The target is a thioredoxin-dependent peroxiredoxin from the Bacteroidota/Chlorobiota group, possibly one domain of it: MKISIGMTIPEFSLQNQTGECVYSSSFYGKKTVLFFYPKDDTFLCTKEACSFRDHYQEFIKHNIQVIGISSDSMDSHQSFIKKNSLPYPLLSDESSKVREIMGIPNGLFGLLPGRVTFCIDEHGIIKYIFNSSFSADNHVNEALRVFDII

The starting binder was a nanobody of 125 residues: EVQLLESGGGLVQPGGSLRLSCAASGRTSNLFAMGWFRQAPGKGREFVATIVWSTGITYYGDSVKGRFTISRDNSKNTAYLQMNSLRAEDTAVYYCAAEVAVFRGPGDFDYEHYWGQGTQVTVSS

Predicted starting complex, target first:
């Protein structure tokens, strides 16, 4: 199914880096930046995660939560968070089911998980989708713009 | 539309080498990757190799790692597959593929795939 701007975020649950379940139904009442990235500890993924970290106070000031998702394990996410002092949760989509539910296309004939950021309002409505495999900073800047922070 | 012109197949003895070429033409400005797949008789299409067009980063199927090398020439929109140490099990029709990024508006992003006609590679004594 293709996910489009104006649709309600699909239902899903994933474990964060400490094993706690995070449900998409918990996004109601809060604005959410949900970013999918290919893999922990790669250059662009690290740059993207750190860019969200560096702007984290702007998101929190405006009551916007930041959540990252990759197919890496909880242990990998714990290490990635510690190495880079990330102040937000990373969810483990090891089966790539949530990535599929969210309609994220894979590049390289299926070999490269997509890099996509969803901006979701407090009603669970997808307000913006930004897809760019080779830009780290543009994902953060687009999220700030969509929520009128900049 | 993208058109793919393949060349370089043929008959070769085990241990030999062949080089495949695939030239892309048409609307290639959003070319994301090129690659090869192969199909032996009675089998499904198997991934062989791909190259990211903008960066030159390469990926290989397990059965060809260390023997095949994919490369590109951006100025000619052409990908090359150097096949060394060929074995009988490499016998197949080799299909060049192109992957093109498609943007139809904010949030409307996908990949489209274009395929060549295929070229026969036969490895036999």
């Amino acid at each position: 199914m293709k996910i489009s701007i104006g649709m309600t975020i699909p239902e899903f649950s994933l474990q964060n880096q400490t094993g706690e379940c995070v449900y998409s139904s918990s996004f109601y009442g809060k604005k959410t930046v949900l970013f999918f990235y290919p893999k922990d500890d790669t250059f662009l993924c690290t740059k993207e995660a750190c860019s969200f970290r560096d702007h984290y106070q702007e998101f929190i000031k405006h009551n916007i939560q930041v959540i990252g998702i990759s197919s890496d394990s909880m242990d990998s996410h714990q290490s990635f968070i510690k190495k880079n002092s990330l102040p937000y949760p990373l969810l483990s989509d090891e089966s790539s089911k949530v990535r599929e539910i969210m309609g994220i296309p894979n590049g390289l004939f299926g070999l490269l998980p997509g890099r996509v950021t969803f901006c979701i309002d407090e009603h669970g409505i997808i307000k913006y989708i930004f897809n760019s495999s080779f830009s780290a900073d543009n994902h953060v800047n687009e999220a700030l713009r969509v929520f009128d922070i900049i | 539309e993208v058109q793919l012109l393949e060349s370089g197949g043929g008959l070769v003895q085990p241990g030999g080498s062949l080089r495949l070429s695939c030239a892309a033409s048409g609307r290639t400005s959003n070319l994301f990757a090129m690659g090869w797949f192969r199909q032996a008789p009675g089998k499904g299409r198997e991934f062989v190799a791909t190259i990211v067009w903008s960066t030159g980063i390469t990926y290989y199927g397990d059965s060809v790692k260390g023997r095949f090398t994919i490369s590109r020439d951006n100025s000619k929109n052409t990908a090359y597959l150097q096949m060394n140490s060929l074995r009988a099990e490499d016998t197949a029709v080799y299909y060049c593929a192109a992957e093109v990024a498609v943007f139809r508006g904010p949030g409307d992003f996908d990949y489209e795939h274009y395929w060549g006609q295929g070229t026969q590679v036969t490895v036999s004594s």

The site had two main parts. One was a target loop running from Pro105 to Leu111, with the greasy side chains of Leu108 and Phe109 at its center. The other was a strand from Tyr128 to Asn131, followed by Ser133 and Phe134, with Lys2 and Ile5 of the N-terminus nearby. At the start, the nanobody gathered framework and CDR residues around the loop and reached toward Lys2 and Asn131 with CDR3.

Nothing here was measured: the structures are models, and each change in binding reflects how a prediction rated that variant's interface. Residues are numbered sequentially along each chain, not by an antibody scheme. Each mutant was built on the current lead, the best design up to that point, and compared with it.

The first mutant, Arg104Val in CDR3, was predicted to bind far more tightly. The arginine had held its positive charge close to the target's Lys2, whereas valine is neutral and only grazed the lysine. Removing that repulsion probably let CDR3 settle. The binder's Gly107 gained a backbone-to-backbone hydrogen bond with the target's Asn131, the backbone of binder Phe109 also bonded to Asn131, and binder Asp108 came to rest against target Ile129. This became the current lead.

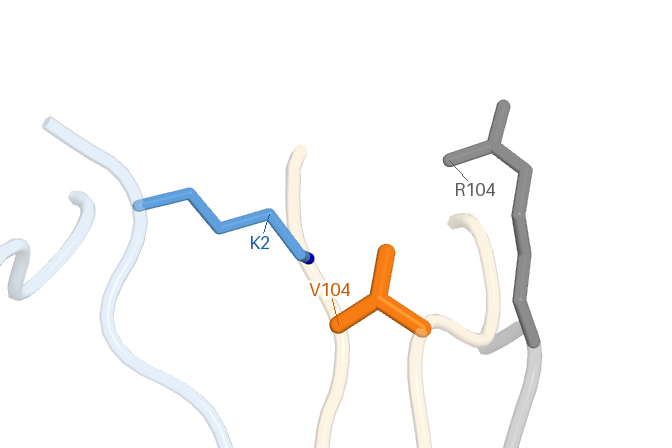
Arg104Val beside the target's Lys2, with the old side chain in gray, the new one in orange and the target in blue. These views use one predicted model apiece and draw its polar contacts as dashes; the text follows the consensus of the predictions, so the two can differ.

For Glu99Met, also in CDR3, the predicted effect was strongly negative. The glutamate had lain along the target's Gly107, Leu108 and Phe109, hydrogen bonding to the backbone of the last two. Methionine is similar in length but cannot replace a carboxylate as a partner for backbone NH groups. The mutant could not be placed on the target with confidence, which suggests that those bonds anchored the loop.

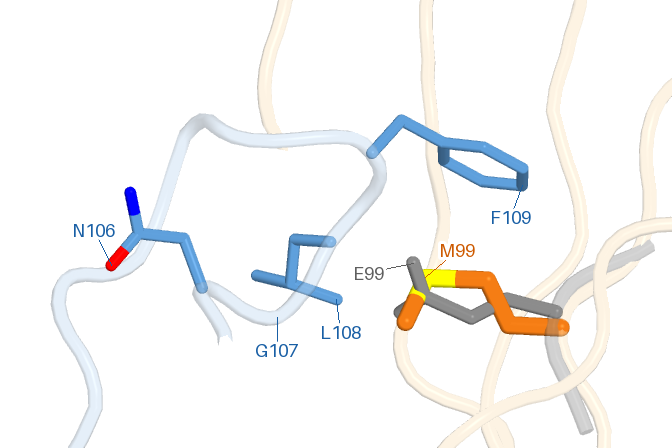
Glu99Met, laid onto the earlier design's pose, with target residues Asn106 to Phe109.

Three CDR3 replacements came next, Ala98Gly, Phe103Tyr and Gly107Ala, and together they were computed to be favorable. Position 98 only brushed the target's Phe109 before and after, and neither ring at 103 made a lasting contact. The new Ala107 kept the backbone bond to Asn131 and added contact with the target's Tyr128 and Phe130, while binder Asp108 gained a hydrogen bond to Asn131. A methyl group against aromatic residues is a plausible source of the gain, though no replacement was tested alone. All three were carried forward.

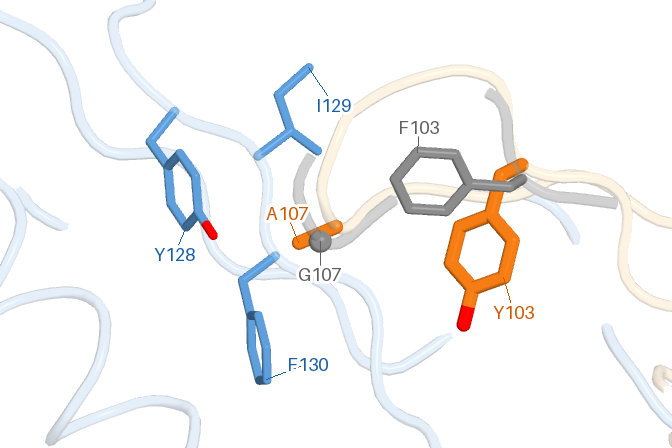
Gly107Ala and Phe103Tyr, with the target's Tyr128, Ile129 and Phe130.

A mutant combining Ala97Gly, Phe109Ile and Asp110Asn in CDR3 was predicted to bind much more weakly. Without its methyl group, position 97 nearly lost touch with the target's Phe109, although binder Trp115 now met that ring. Ile109 still lay against Asn131 but lacked the backbone hydrogen bond, and Asn110 lost the aspartate's faint contact with target Pro105. Binder Pro106 also left the target's Ile5, and Asp108 let go of Ile129 and its bond to Asn131. The loosening was widespread and cannot be pinned on one replacement.

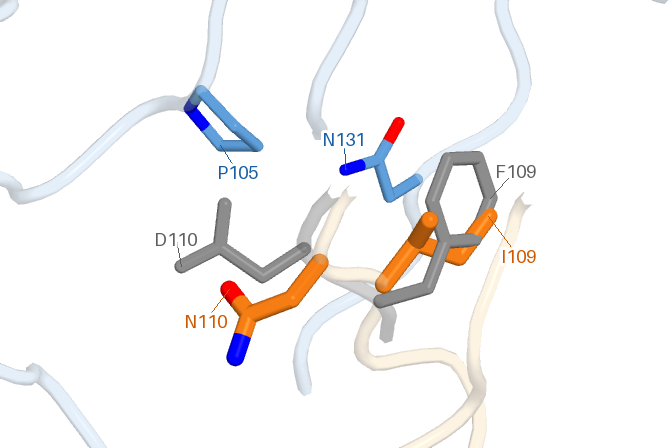
Phe109Ile and Asp110Asn near the target's Pro105 and Asn131.

Phe109His by itself was computed to be highly unfavorable. The smaller, more polar ring still touched the target's Asn131, but the backbone bond to it disappeared. Binder Pro106 and Ala107 also lost their contacts with Ile5 and Tyr128, respectively, so the replacement seems to have shifted this whole stretch of CDR3.

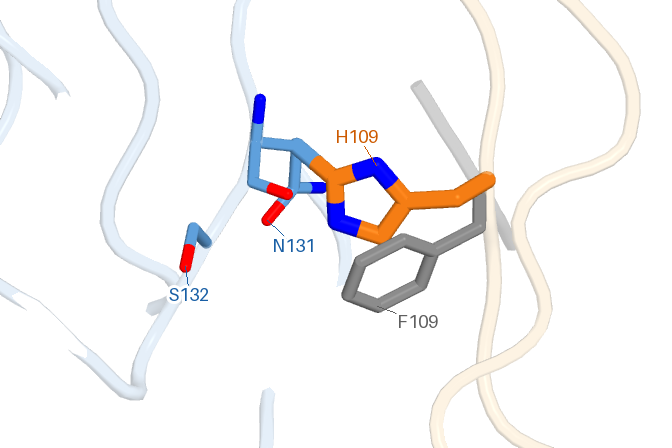
Phe109His with the target's Asn131 and Ser132.

Gly98Leu left predicted binding about the same. Despite its bulk, leucine made only the glancing contact with the target's Phe109 that glycine had, suggesting that this side chain points mostly away from the interface. A new contact between binder Thr55 and target Phe134 brought no clear benefit, and the lead stood.

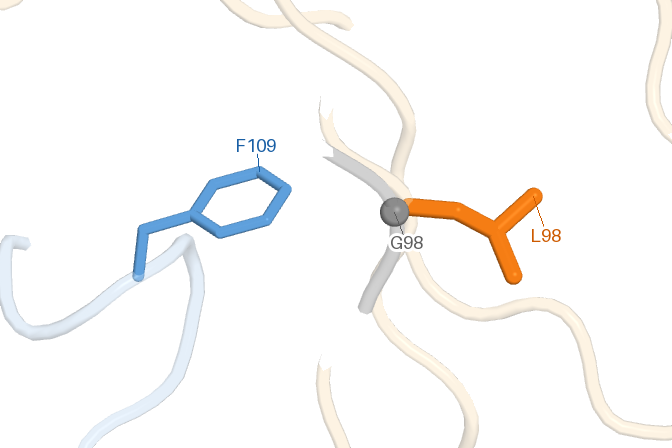
Gly98Leu and the target's Phe109.

The predicted effect of Asp110Met was neutral. The aspartate had scarcely reached the target's Pro105, while the longer methionine lay against both Pro105 and Lys2. A flexible nonpolar chain suits a proline ring and the carbon stem of a lysine, but giving up a negative charge near that lysine may have offset the gain. The replacement was not kept.

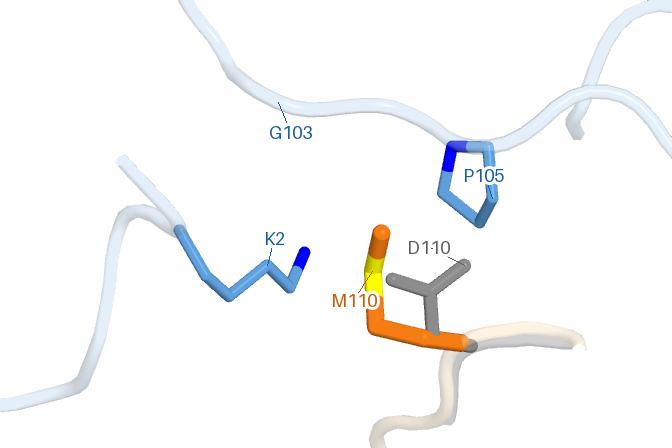
Asp110Met among the target's Lys2, Gly103 and Pro105.

With Gly98Glu and Tyr111His together, predicted binding was far weaker. No reliable pose emerged, so only the old contacts offer clues. The binder's Tyr111 had covered the target's Pro105, Asn106 and Gly107, a stretch that a smaller histidine might cover less well. Position 98 had accepted leucine, but a charge there could be another matter, so either replacement may have been responsible.

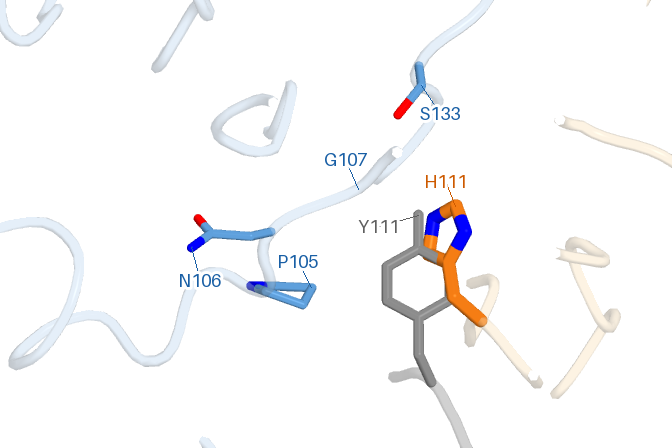
Tyr111His with the target's Pro105, Asn106, Gly107 and Ser133.

Pairing Val104Arg with Phe109Tyr had a large negative predicted effect. Valine had been resting against the target's Lys2, and the restored arginine made no steady contact. Tyr109 touched Asn131 without the backbone bond, while binder Ala107 lost Tyr128, Phe130 and its own bond to Asn131. Binder Phe32 picked up target Gly107, evidently little compensation. The result fits the earlier case against arginine at 104, though the tyrosine may have contributed.

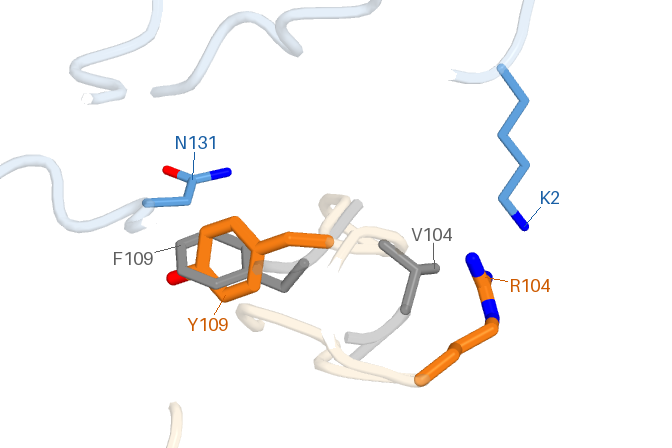
Phe109Tyr and Val104Arg with the target's Lys2 and Asn131.

Gly98Ile was computed to be neither favorable nor unfavorable. Like leucine, the branched isoleucine only skimmed the target's Phe109, and the lead kept its glycine.

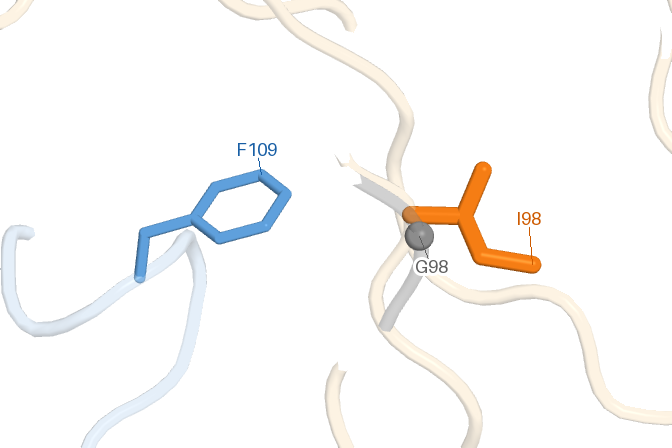
Gly98Ile beside the target's Phe109.

The CDR3 mutant Val100Thr was predicted to bind far more weakly. Valine had made no consistent contact with the target, yet trading one of its methyl groups for a hydroxyl left the complex without a trustworthy pose. The contacts do not explain this. One possibility is that Val100 supports the fold of CDR3, right beside Glu99.

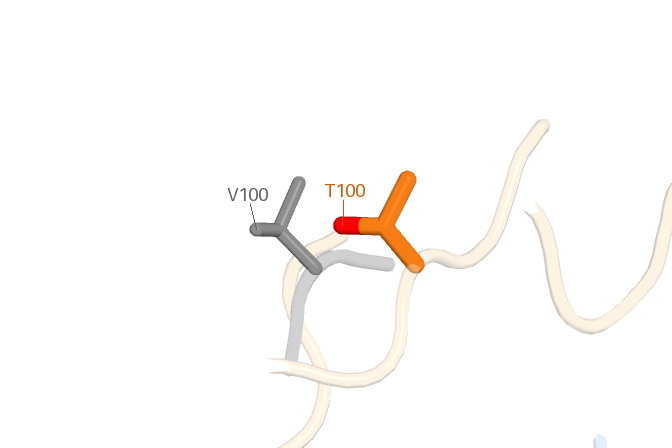
Val100Thr, with no target residue close enough to be drawn.

Ala97Leu was computed to be strongly unfavorable. Both side chains sat against the target's Phe109, so the contacts give no clear reason. Leucine may simply be too large for the space at the base of CDR3 that receives this ring.

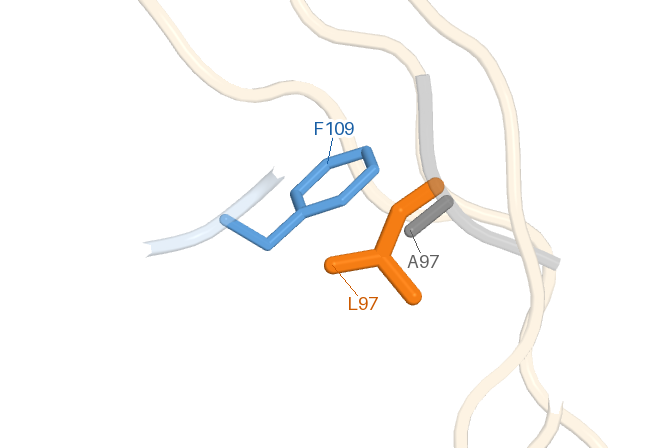
Ala97Leu against the target's Phe109.

Phe109His and Asp110Met were then combined, and the mutant was predicted to bind more tightly. This time His109 kept both its contact with the target's Asn131 and the backbone hydrogen bond. Met110 again lay against Lys2 and Pro105, and binder Asp108 added close contact with Asn131. Separately, the histidine had been very costly and the methionine neutral, so the gain belonged to the pair. Methionine may have braced CDR3 in a position that suited histidine. This became the current lead.

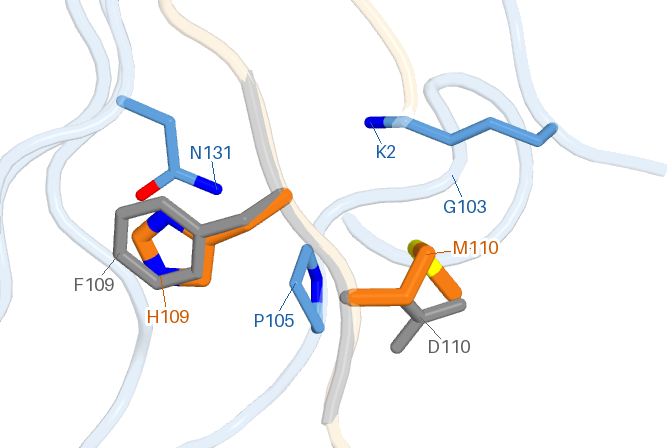
Phe109His and Asp110Met with the target's Lys2, Gly103, Pro105 and Asn131.

Ile57Arg in CDR2, together with Gly98Ile, made no real difference to predicted binding. Neither residue at 57 engaged the target steadily, and Ile98 once more just grazed the target's Phe109. Both positions appeared peripheral, and neither replacement was adopted.

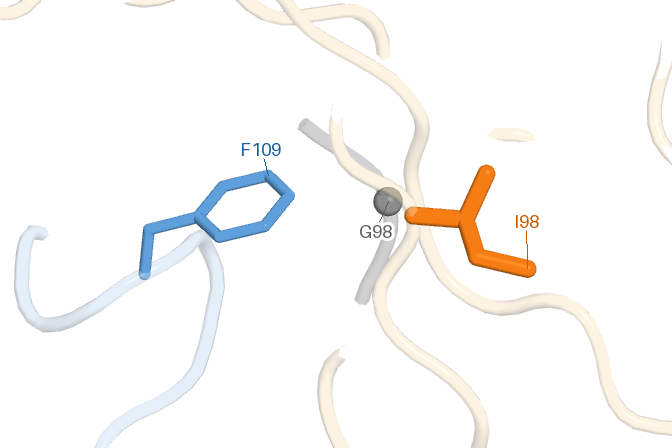
Gly98Ile shown with the target's Phe109.

For Tyr59Gly in CDR2 with Ala107Ser in CDR3, the predicted effect was sharply negative, and the binder's placement became uncertain. Glycine removed a ring that had rested on the target's Leu108, while serine put a hydroxyl where a methyl had met Tyr128 and Phe130. Each plausibly weakened a nonpolar contact, but their shares cannot be separated.

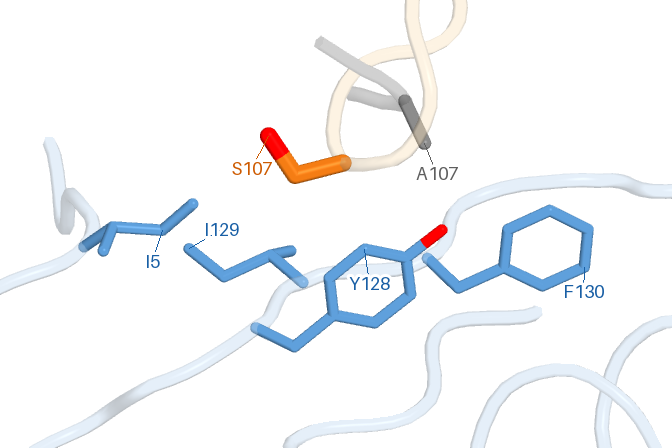
Ala107Ser with the target's Ile5, Tyr128, Ile129 and Phe130.

Predicted binding was much weaker with Pro106Leu in CDR3. Proline had sat against the target's Ile5, and leucine, although also hydrophobic, found no stable contact. Binder Asp108 lost its hold on Asn131, and Met110 came away from Lys2. Proline's rigid backbone had probably helped to aim the residues that follow it.

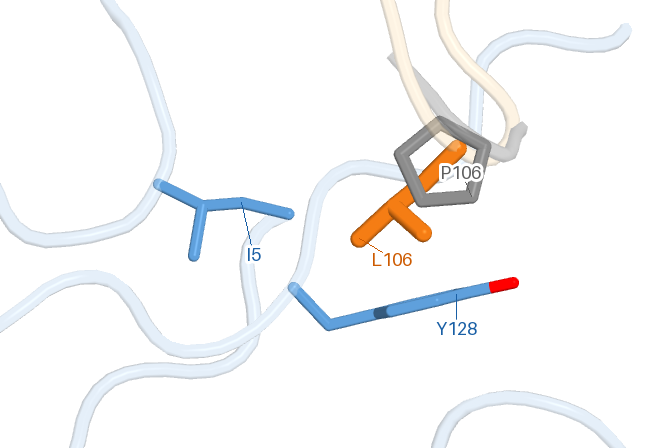
Pro106Leu near the target's Ile5 and Tyr128.

A mutant with Phe32Asn in CDR1 plus His109Tyr and Met110Asp was computed to be very unfavorable. The binder's Phe32 had spanned the target's Leu108, Ser133 and Phe134, whereas asparagine reached only Phe134. Tyr109 gave up the bond from its backbone but touched Asn131 and Ser132 and hydrogen bonded to Asn131 and the backbone of Ser133. Asp110 traded methionine's nonpolar contacts for a salt bridge with Lys2. Meanwhile, binder Pro106 left Ile5, Ala107 lost its backbone bond to Asn131, and Asp108 left Ile129. The new polar contacts apparently could not make up for these losses.

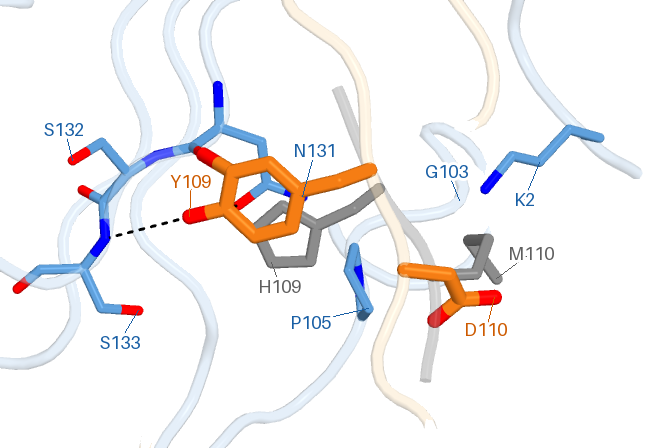
His109Tyr and Met110Asp with the target's Lys2, Gly103, Pro105, Asn131, Ser132 and Ser133.

The best design overall carried Ala98Gly, Phe103Tyr, Arg104Val, Gly107Ala, Phe109His and Asp110Met. Its interface was modelled with confidence, and it was predicted to bind far more tightly than the starting nanobody.

Its sequence was: EVQLLESGGGLVQPGGSLRLSCAASGRTSNLFAMGWFRQAPGKGREFVATIVWSTGITYYGDSVKGRFTISRDNSKNTAYLQMNSLRAEDTAVYYCAGEVAVYVGPADHMYEHYWGQGTQVTVSS

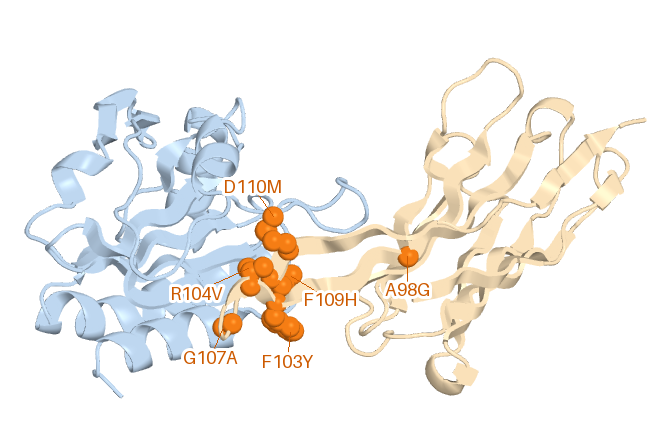
The whole final complex, with the target in pale blue, the binder in pale orange and the side chains that differ from the start as orange spheres.

The predictions favor a binder that surrounds the target's Leu108, Phe109 and Leu111 with largely nonpolar side chains while hydrogen bonding to that loop's backbone. Here the binder's Phe32, Phe37, Phe47, Thr50, Val52, Tyr59 and His113 supplied the cover, though none was tested alone. A small alanine was preferred at binder position 97 and a glutamate at 99 for the backbone bonds, with valine kept at 100 and tyrosine at 111 lying over target Pro105 to Gly107.

On the strand side, they favor a neutral valine at binder position 104 beside the target's Lys2, proline at 106 against Ile5, alanine at 107 against Tyr128 and Phe130, and aspartate at 108 linking Lys2 and Asn131. Position 109 did best with a ring that preserved its backbone bond to Asn131: phenylalanine, or better still histidine when methionine followed at 110. Position 98 accepted glycine, leucine or isoleucine. The changes to avoid, by these predictions, are a positive charge next to Lys2, extra bulk at 97, loss of the carboxylate at 99, a hydroxyl at 100, and anything that pulls the CDR3 backbone away from Asn131.